# Designing a nanobody against a DJ-1/PfpI family protein

The target, a DJ-1/PfpI family protein from Brachyspira intermedia: MIKYFVDNNLTIGAICHGQQTLISAKVLEGKDATCYIGIRDDLMNAKANYKDEKVVVCGNIITSRCPDDLPYFAKEIIKKLK

The starting nanobody, numbered sequentially along its chain: QVQLVESGGGSVQAGGSLRLSCAASGNLRNILLVGWFRQGPGKEREGVASILIEFGVPYYTDSVKGRFTISQDNAKNTIYLQMNSLKPEDTAMYFCAGVEYELIEGVLVFRKPYWGRGTQVTVSS

This is the structural model for those sequences.
């Protein structure tokens, strides 16, 4: 299901642990992403390019580490609005 | 469904103030944020300010930081943009937008945002 949304260019957000669903959908290989520190190894094992940043944008996928990063996540969501 | 109606636009001289209102109605349960956007003559639409609804956390683009203030009145489902120290370059059609998300298996899926019809702000020197 999530792979369908990614493939159809919907804006996808994951904060903290939501990236686990993206890992399971196999949509992160070769893509820049961040996540909650506790699943960093899972993200790296999925062949994503881990970035320790408040928000990471890679195409239609936007990721953040934790709820404290929500303002930065929201800023990037706003930029996707046209 | 969500409807957004902007008001409060008008003409002012440089240095003046205006307060824009964005009245929201409908099912607001999954609105992550409400933002103000503007489109000047011959320019692309750009974000101006936004607020995270659940947390009240504001964001401002650099060109308006310190001059504009976004706020919310949850009792009236209204988001305000107080615009002070207005400059001619602030002249634009101002739009309110609501960003709705769908939570699917722990992932936020964002569809097309809700847009208001806009309100004109004209700042003359």
């Amino acid at each position: 299901m999530i792979k369908y949304f990614v493939d159809n260019n919907l804006t996808i957000g994951a904060i903290c642990h939501g990236q686990q669903t993206l890992i399971s959908a196999k949509v992160l290989e070769g893509k820049d992403a961040t996540c909650y520190i506790g699943i960093r190894d899972d993200l790296m094992n999925a062949k994503a390019n881990y970035k320790d940043e408040k928000v990471v944008v890679c195409g239609n996928i936007i990721t953040s580490r934790c709820p404290d990063d929500l303002p930065y996540f929201a800023k990037e969501i706003i930029k996707k609005l046209k | 469904q969500v409807q957004l109606v902007e008001s409060g636009g008008g003409s002012v001289q440089a240095g003046g103030s205006l307060r824009l209102s964005c009245a929201a109605s409908g099912n607001l349960r999954n609105i992550l944020l409400v933002g103000w956007f503007r489109q000047g003559p011959g320019k692309e639409r750009e974000g101006v300010a936004s607020i995270l609804i659940e947390f009240g956390v504001p964001y401002y683009t650099d060109s308006v930081k310190g001059r504009f203030t976004i706020s919310q009145d949850n009792a009236k489902n209204t988001i305000y943009l107080q615009m002070n120290s207005l400059k001619p370059e602030d002249t634009a059609m101002y739009f309110c937008a609501g960003v709705e998300y769908e939570l699917i298996e722990g992932v936020l899926v964002f569809r097309k945002p809700y847009w208001g019809r806009g309100t004109q702000v004209t700042v003359s020197s």

All structures and binding outcomes here are computed predictions, not measurements.

## Round 1

Q: The binder's L52 rests on target L70, P71 and A74. Its L108 contacts target G13 and F73, with a backbone hydrogen bond to G13. Is L52D/L108F predicted to bind more tightly or more loosely than the reference, the best design so far?

A: Far more loosely. The binder shifts, D52 only grazes L70, and F108 keeps G13 but loses F73. A charge on a nonpolar patch is a likely cost, though the two changes cannot be separated.

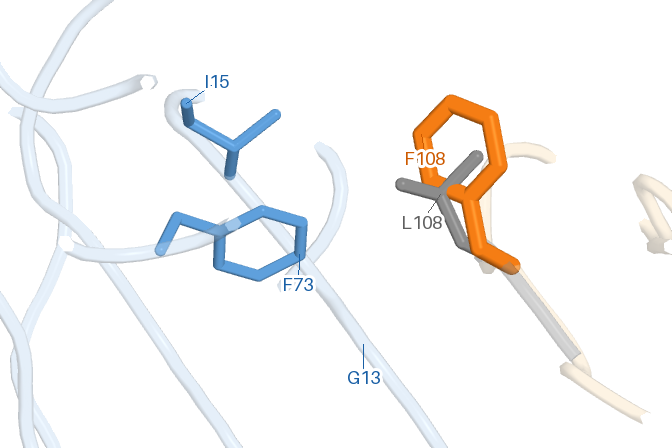
L108F beside target G13, I15 and F73, with the old side chain gray, the new one orange and target residues blue. Throughout, dashed lines are the polar contacts of just the one model drawn; some don't hold up in repeat predictions, and the text doesn't count them.

## Round 2

Q: Binder A97 has no lasting contact, I104 lies on target I2 and F5, and L108 on target G13 and F73. Is predicted binding better with A97G/I104L/L108F?

A: No, worse. G97 makes no contact, L104 keeps both partners, and F108 again misses F73. Binder L33 and F37 lose target I78 and L81, respectively, so the cost may lie away from the changed sites.

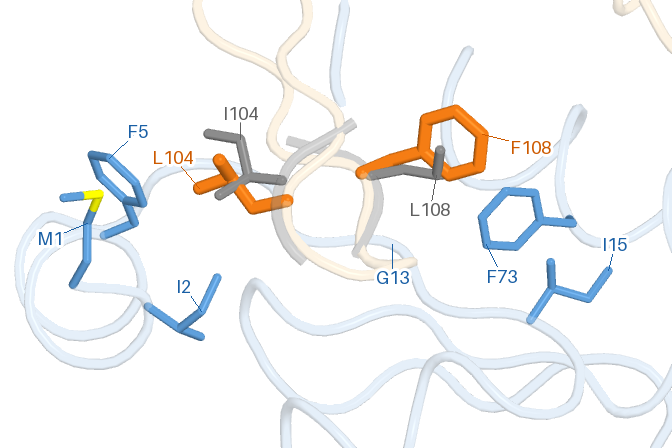
L108F and I104L near target I2, F5, G13 and F73.

## Round 3

Q: Binder V57 touches target P71, Y59 touches target K75, and V107 sits among target I2, T21 and L22. Does V57M/Y59F/V107F increase predicted binding, decrease it or leave it unchanged?

A: It decreases it. M57 and F59 keep their partners. F107 trades L22 for F5 and I12, while binder I104 loses I2 and V109 loses I12, suggesting that the ring crowds its neighbors.

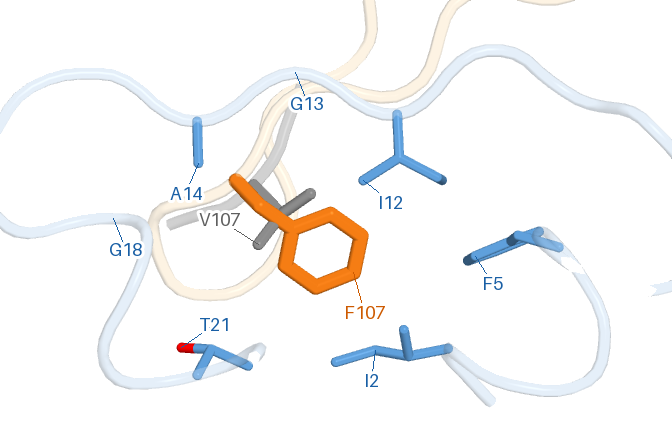
V107F among target I2, F5, I12 and T21.

## Round 4

Q: Binder V107 contacts target I2, T21 and L22. F110 lies on target T11, F73 and I77, bonding to T11's backbone, and R111 brushes target F5 and L10. Would V107N/F110T/R111K be expected to lose grip?

A: Yes, its predicted grip loosens. N107 hydrogen-bonds to target G18 and T21 but leaves I2, T110 loses F73, and K111 has no stable partner. The new polar bonds probably do not repay the lost nonpolar contact.

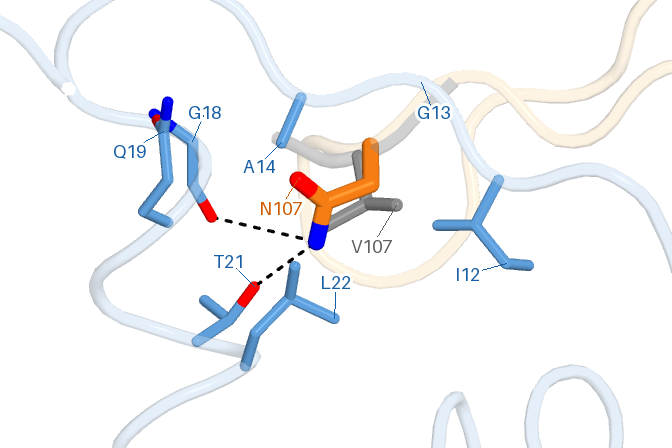
V107N beside target G18, T21 and L22.

## Round 5

Q: Binder F110 pairs with the backbone of target T11 and contacts T11, F73 and I77. Does predicted binding survive F110M intact?

A: Yes, and it improves, making this the new reference. M110 keeps the backbone bond and I77, exchanging F73 for target I12, and binder V57 gains target L70. Flexible methionine may fit this nonpolar surface better than a rigid ring.

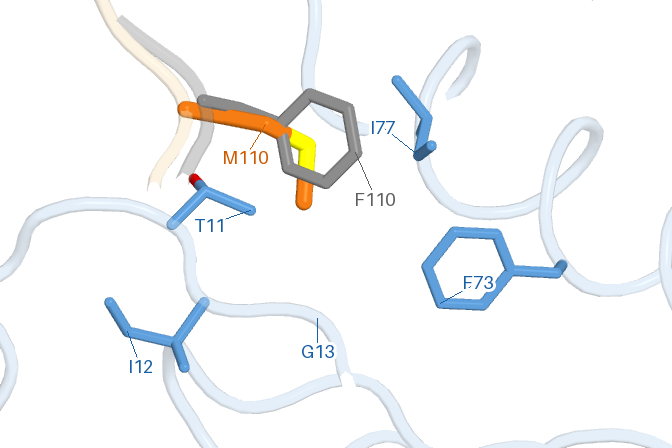
F110M with target T11, I12, F73 and I77.

## Round 6

Q: Binder E105 forms a backbone hydrogen bond to target T21. V107 touches target I2, T21 and L22, and L108 touches target G13 and F73. Is E105Y/V107L/L108M predicted to bind more tightly than the reference?

A: No, less tightly. Y105 keeps the bond, L107 adds target I12 and A14, and M108 adds target I15. However, binder I104 loses I2, and V109 and M110 lose I12. As in round 3, a larger residue at 107 may displace its neighbors.

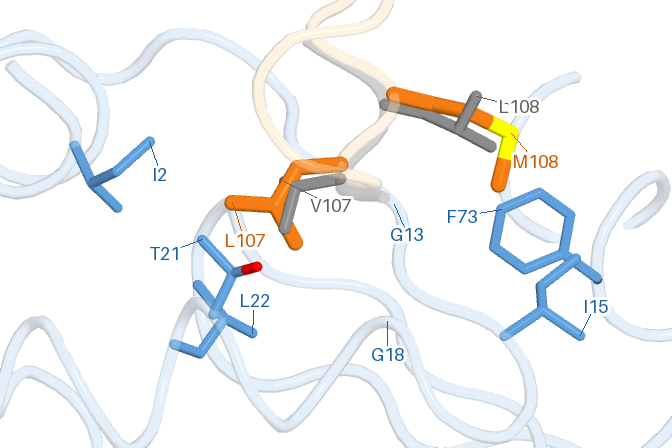
V107L and L108M near target I2, G13, I15, T21 and F73.

## Round 7

Q: Binder L33 covers target A74, I77 and I78, V107 covers target I2, T21 and L22, and M110 covers target T11, I12 and I77. Is L33F/V107Q/M110I expected to bind more tightly or more loosely?

A: Far more loosely. The prediction cannot place the binder reliably, so there are no contacts to explain the loss or single out a change.

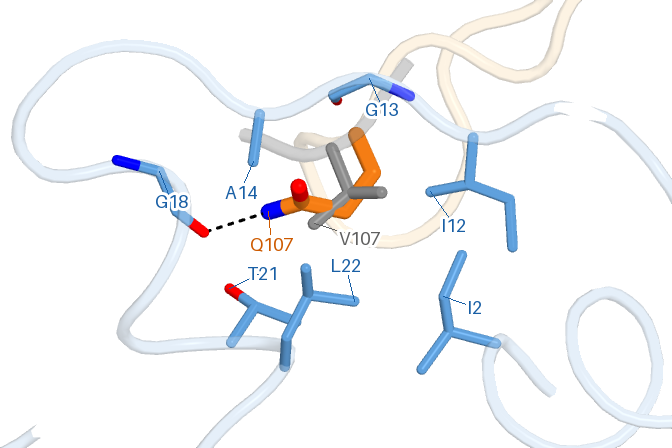
V107Q with target I2, T21 and L22.

## Round 8

Q: Binder V107 meets target I2, T21 and L22, V109 meets target F5, L10 and I12, and M110 meets target T11, I12 and I77. Is predicted binding better with V107T/V109M/M110V?

A: No, much worse. T107 bonds to target G18's backbone but gives up valine's contacts, M109 trades L10 for I2, and V110 loses I12. Binder I104 also leaves I2 and F5. The loop's nonpolar cluster appears to come apart.

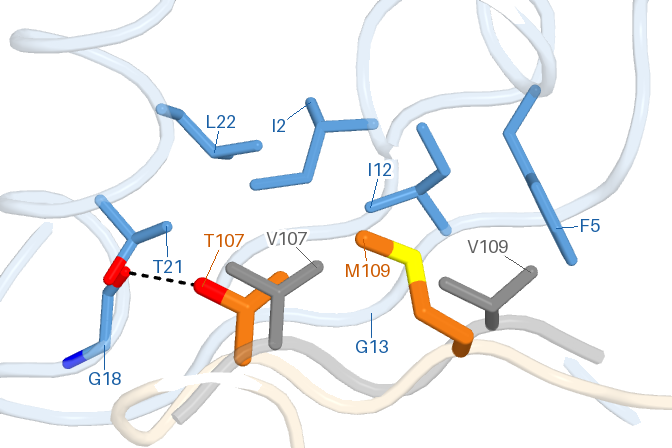
V107T and V109M near target I2, F5, I12 and G18.

## Round 9

Q: Binder E105 holds target T21 through a backbone hydrogen bond. How would you classify the predicted effect of E105Q on binding?

A: Essentially unchanged, so the reference stays. Q105 keeps the bond and also rests against T21. The charge seems unimportant, as suits a bond made through the backbone.

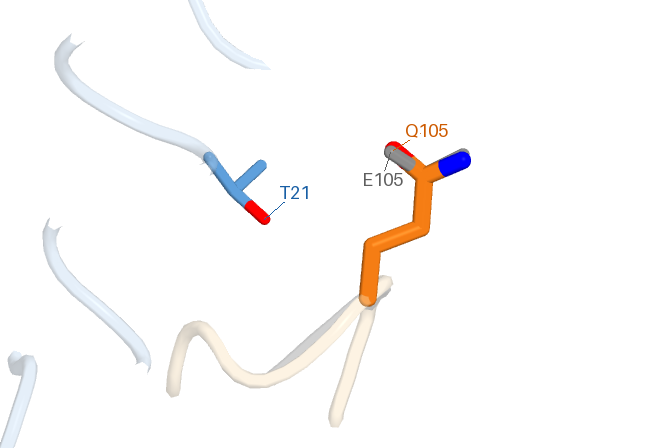
E105Q beside target T21.

## Round 10

Q: Binder L108 pairs with target G13's backbone and lies against G13 and F73. Would L108N lose grip in the prediction?

A: Yes, its predicted grip loosens greatly. N108 keeps the pairing and adds a second hydrogen bond to G13, but loses F73. A small polar amide is probably a poor cover for this hydrophobic surface, even with the extra bond.

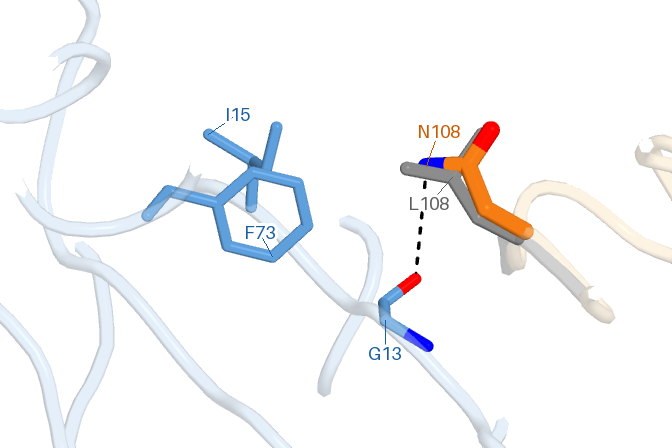
L108N with target G13, I15 and F73.

## Round 11

Q: Binder L33, in CDR1, leans on A74, I77 and I78 of a target helix. Does predicted binding survive L33G intact?

A: No, it weakens sharply. G33 makes no lasting contact. Removing the side chain likely leaves a gap over the helix, and glycine may also loosen the loop.

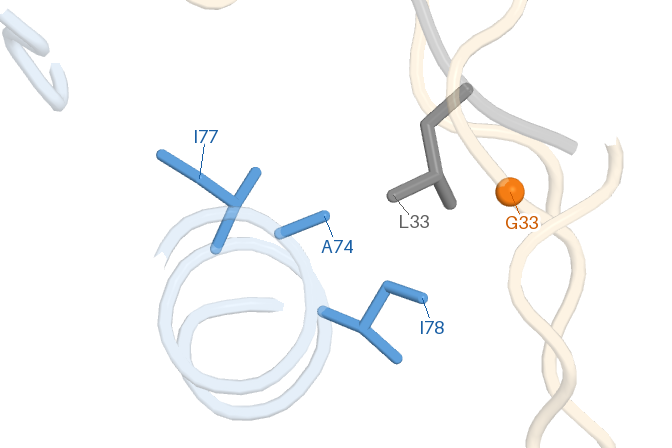
L33G facing target A74, I77 and I78.

## Round 12

Q: Binder E105 has a backbone bond to target T21, while L108 bonds to target G13 and touches F73. Is E105D/L108Y predicted to bind more tightly than the reference?

A: Yes, more tightly, and both changes carry forward. D105 keeps its bond and settles against T21. Y108 retains G13 but not F73, so touching F73 seems dispensable. The contacts do not clearly explain the gain.

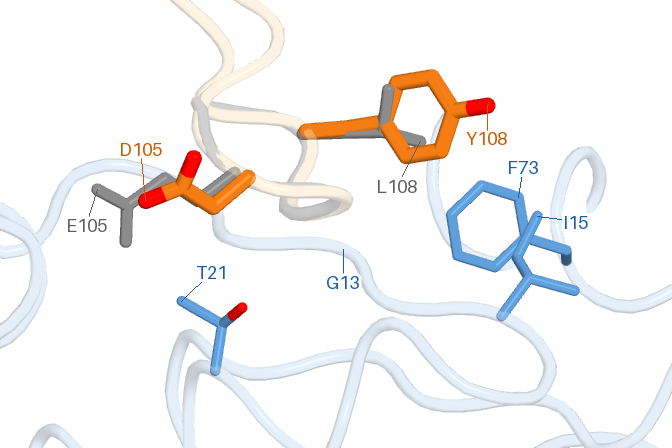
L108Y and E105D with target G13, I15, T21 and F73.

## Round 13

Q: Binder V57 rests on target L70 and P71, and M110 on target T11 and I77. Is V57A/M110F expected to bind more tightly or more loosely?

A: Far more loosely. A57 only skims P71. F110 keeps methionine's partners, but binder L33 loses the target helix, while V34 picks up target I78 and L81. Both changes may contribute, since alanine covers less surface and round 5 favored methionine.

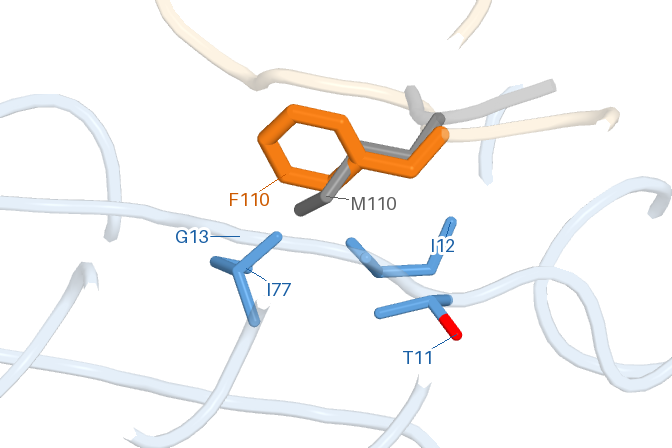
M110F near target T11, I12, G13 and I77.

## Round 14

Q: Binder S50 touches target I78, V57 touches target L70 and P71, and G106 grazes target G18. Is predicted binding better with S50T/V57L/G106Y?

A: No, far worse. T50 and L57 keep the same partners, Y106 only brushes G18 and T21, and binder W115 loses target L81. These contacts explain little, though the loop may need glycine's flexibility at 106.

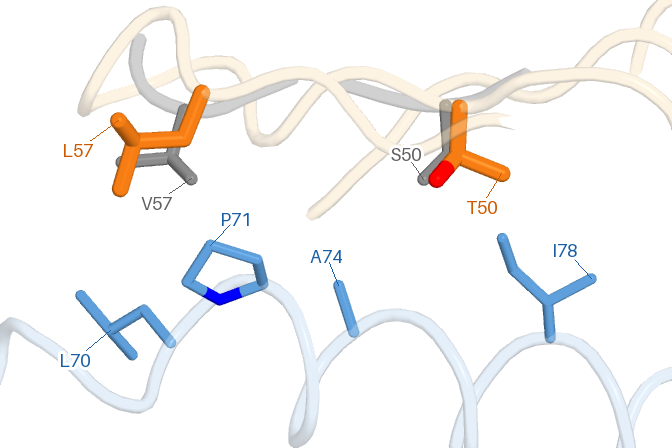
V57L and S50T beside target L70, P71, A74 and I78.

## Round 15

Q: Binder P58 grazes target P71, Y59 lies on target K75, and P113 on target L81. Is predicted binding increased, decreased or unchanged by P58I/Y59V/P113N?

A: Increased, and all three enter the reference. V59 reaches target P71, K75 and I78. I58 has no stable contact, N113 only skims L81, and binder L52 loses target A74. Compact valine may sit better against the helix, but removing two prolines could matter too.

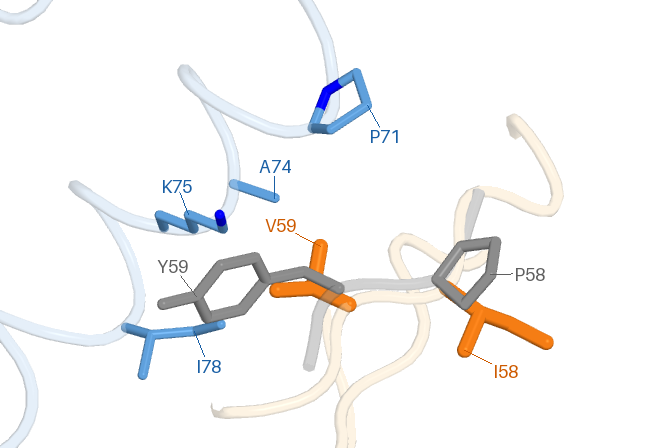
Y59V and P58I near target P71, K75 and I78.

## Round 16

Q: Binder L33 contacts target I77 and I78, L52 contacts target L70, and N113 brushes target L81. Would L33N/L52I/N113Y be expected to lose grip?

A: Yes, its predicted grip loosens greatly. N33 hardly reaches the helix, I52 moves from L70 to target A74, and Y113 rests on L81 and bonds to target T11. Given round 11, losing leucine at 33 is a likely cost.

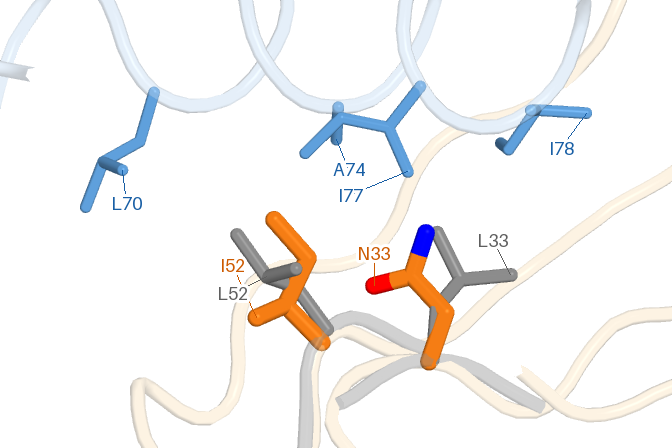
L33N and L52I with target L70, A74, I77 and I78.

## Round 17

Q: Binder I104 lies on target I2 and F5. Does predicted binding survive I104H intact?

A: Yes, it is about the same, and the reference stays. H104 keeps both partners and adds target M1. This site may be exposed enough to accept a polar ring.

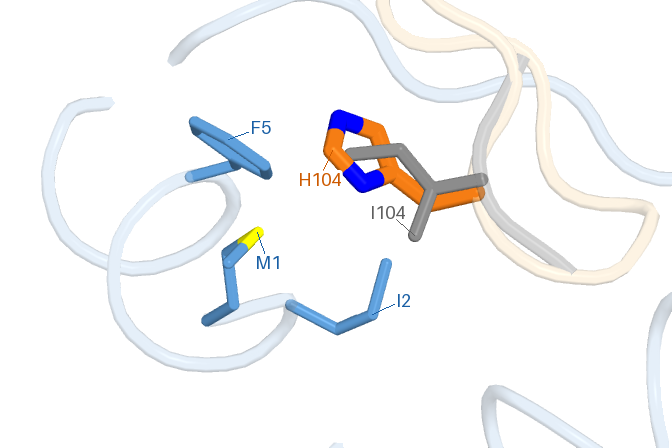
I104H beside target M1, I2 and F5.

## Round 18

Q: Binder D105 touches target T21 and holds it through a backbone bond. Is D105E predicted to bind more tightly?

A: No, about as tightly, so D105 stays. E105 makes the same contacts, which suggests that L108Y supplied the gain in round 12.

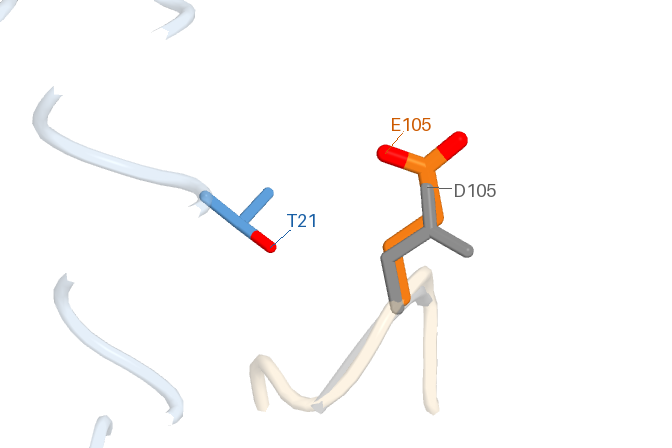
D105E next to target T21.

## Round 19

Q: Binder E102 only brushes target F5. Is E102Q expected to bind more tightly or more loosely?

A: Neither; it is predicted to bind about as well and is not kept. Q102 is just as peripheral, so the charge probably matters little.

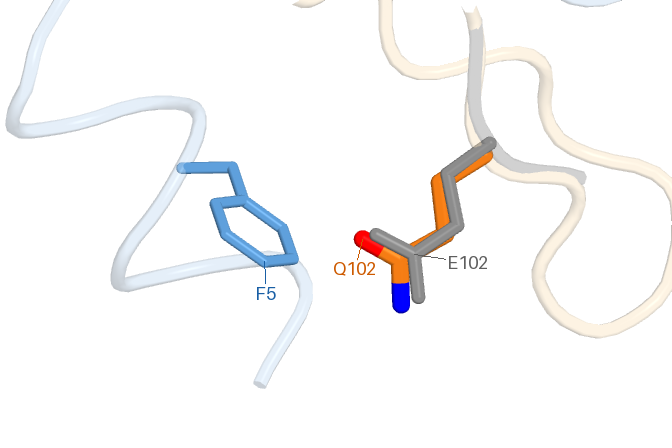
E102Q near target F5.

## What this target wants

The best design comes from round 15 and carries P58I/Y59V/E105D/L108Y/F110M/P113N. It is predicted to bind far better than the start, with a confidently modelled interface.

Its sequence: QVQLVESGGGSVQAGGSLRLSCAASGNLRNILLVGWFRQGPGKEREGVASILIEFGVIVYTDSVKGRFTISQDNAKNTIYLQMNSLKPEDTAMYFCAGVEYELIDGVYVMRKNYWGRGTQVTVSS

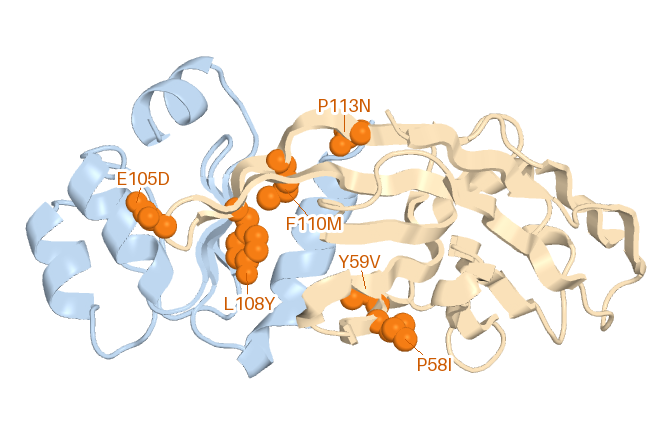
The final complex, with the target pale blue, the binder pale orange and side chains that differ from the start as orange spheres.

The predictions favor a mostly hydrophobic interface anchored by CDR3, with backbone bonds from binder 108 and 110 to target G13 and T11. Tyrosine is preferred at 108 and methionine at 110. Binder V107 and V109 fit against target I2, F5, L10, I12, T21 and L22, and every design replacing V107 fares worse, though always alongside other changes.

Against the target helix spanning L70 to I78, the predictions favor leucine at binder 33 and nonpolar residues at 52, 55, 57 and 59, with F37, V99 and W115 covering target L81. Binder positions 102, 104 and 105 tolerate the single changes tried.

The predictions argue against stripping the side chain from 33, putting a small polar residue at 108 and, less certainly, enlarging 107 or charging 52. Extra hydrogen bonds do not appear to make up for lost hydrophobic fit.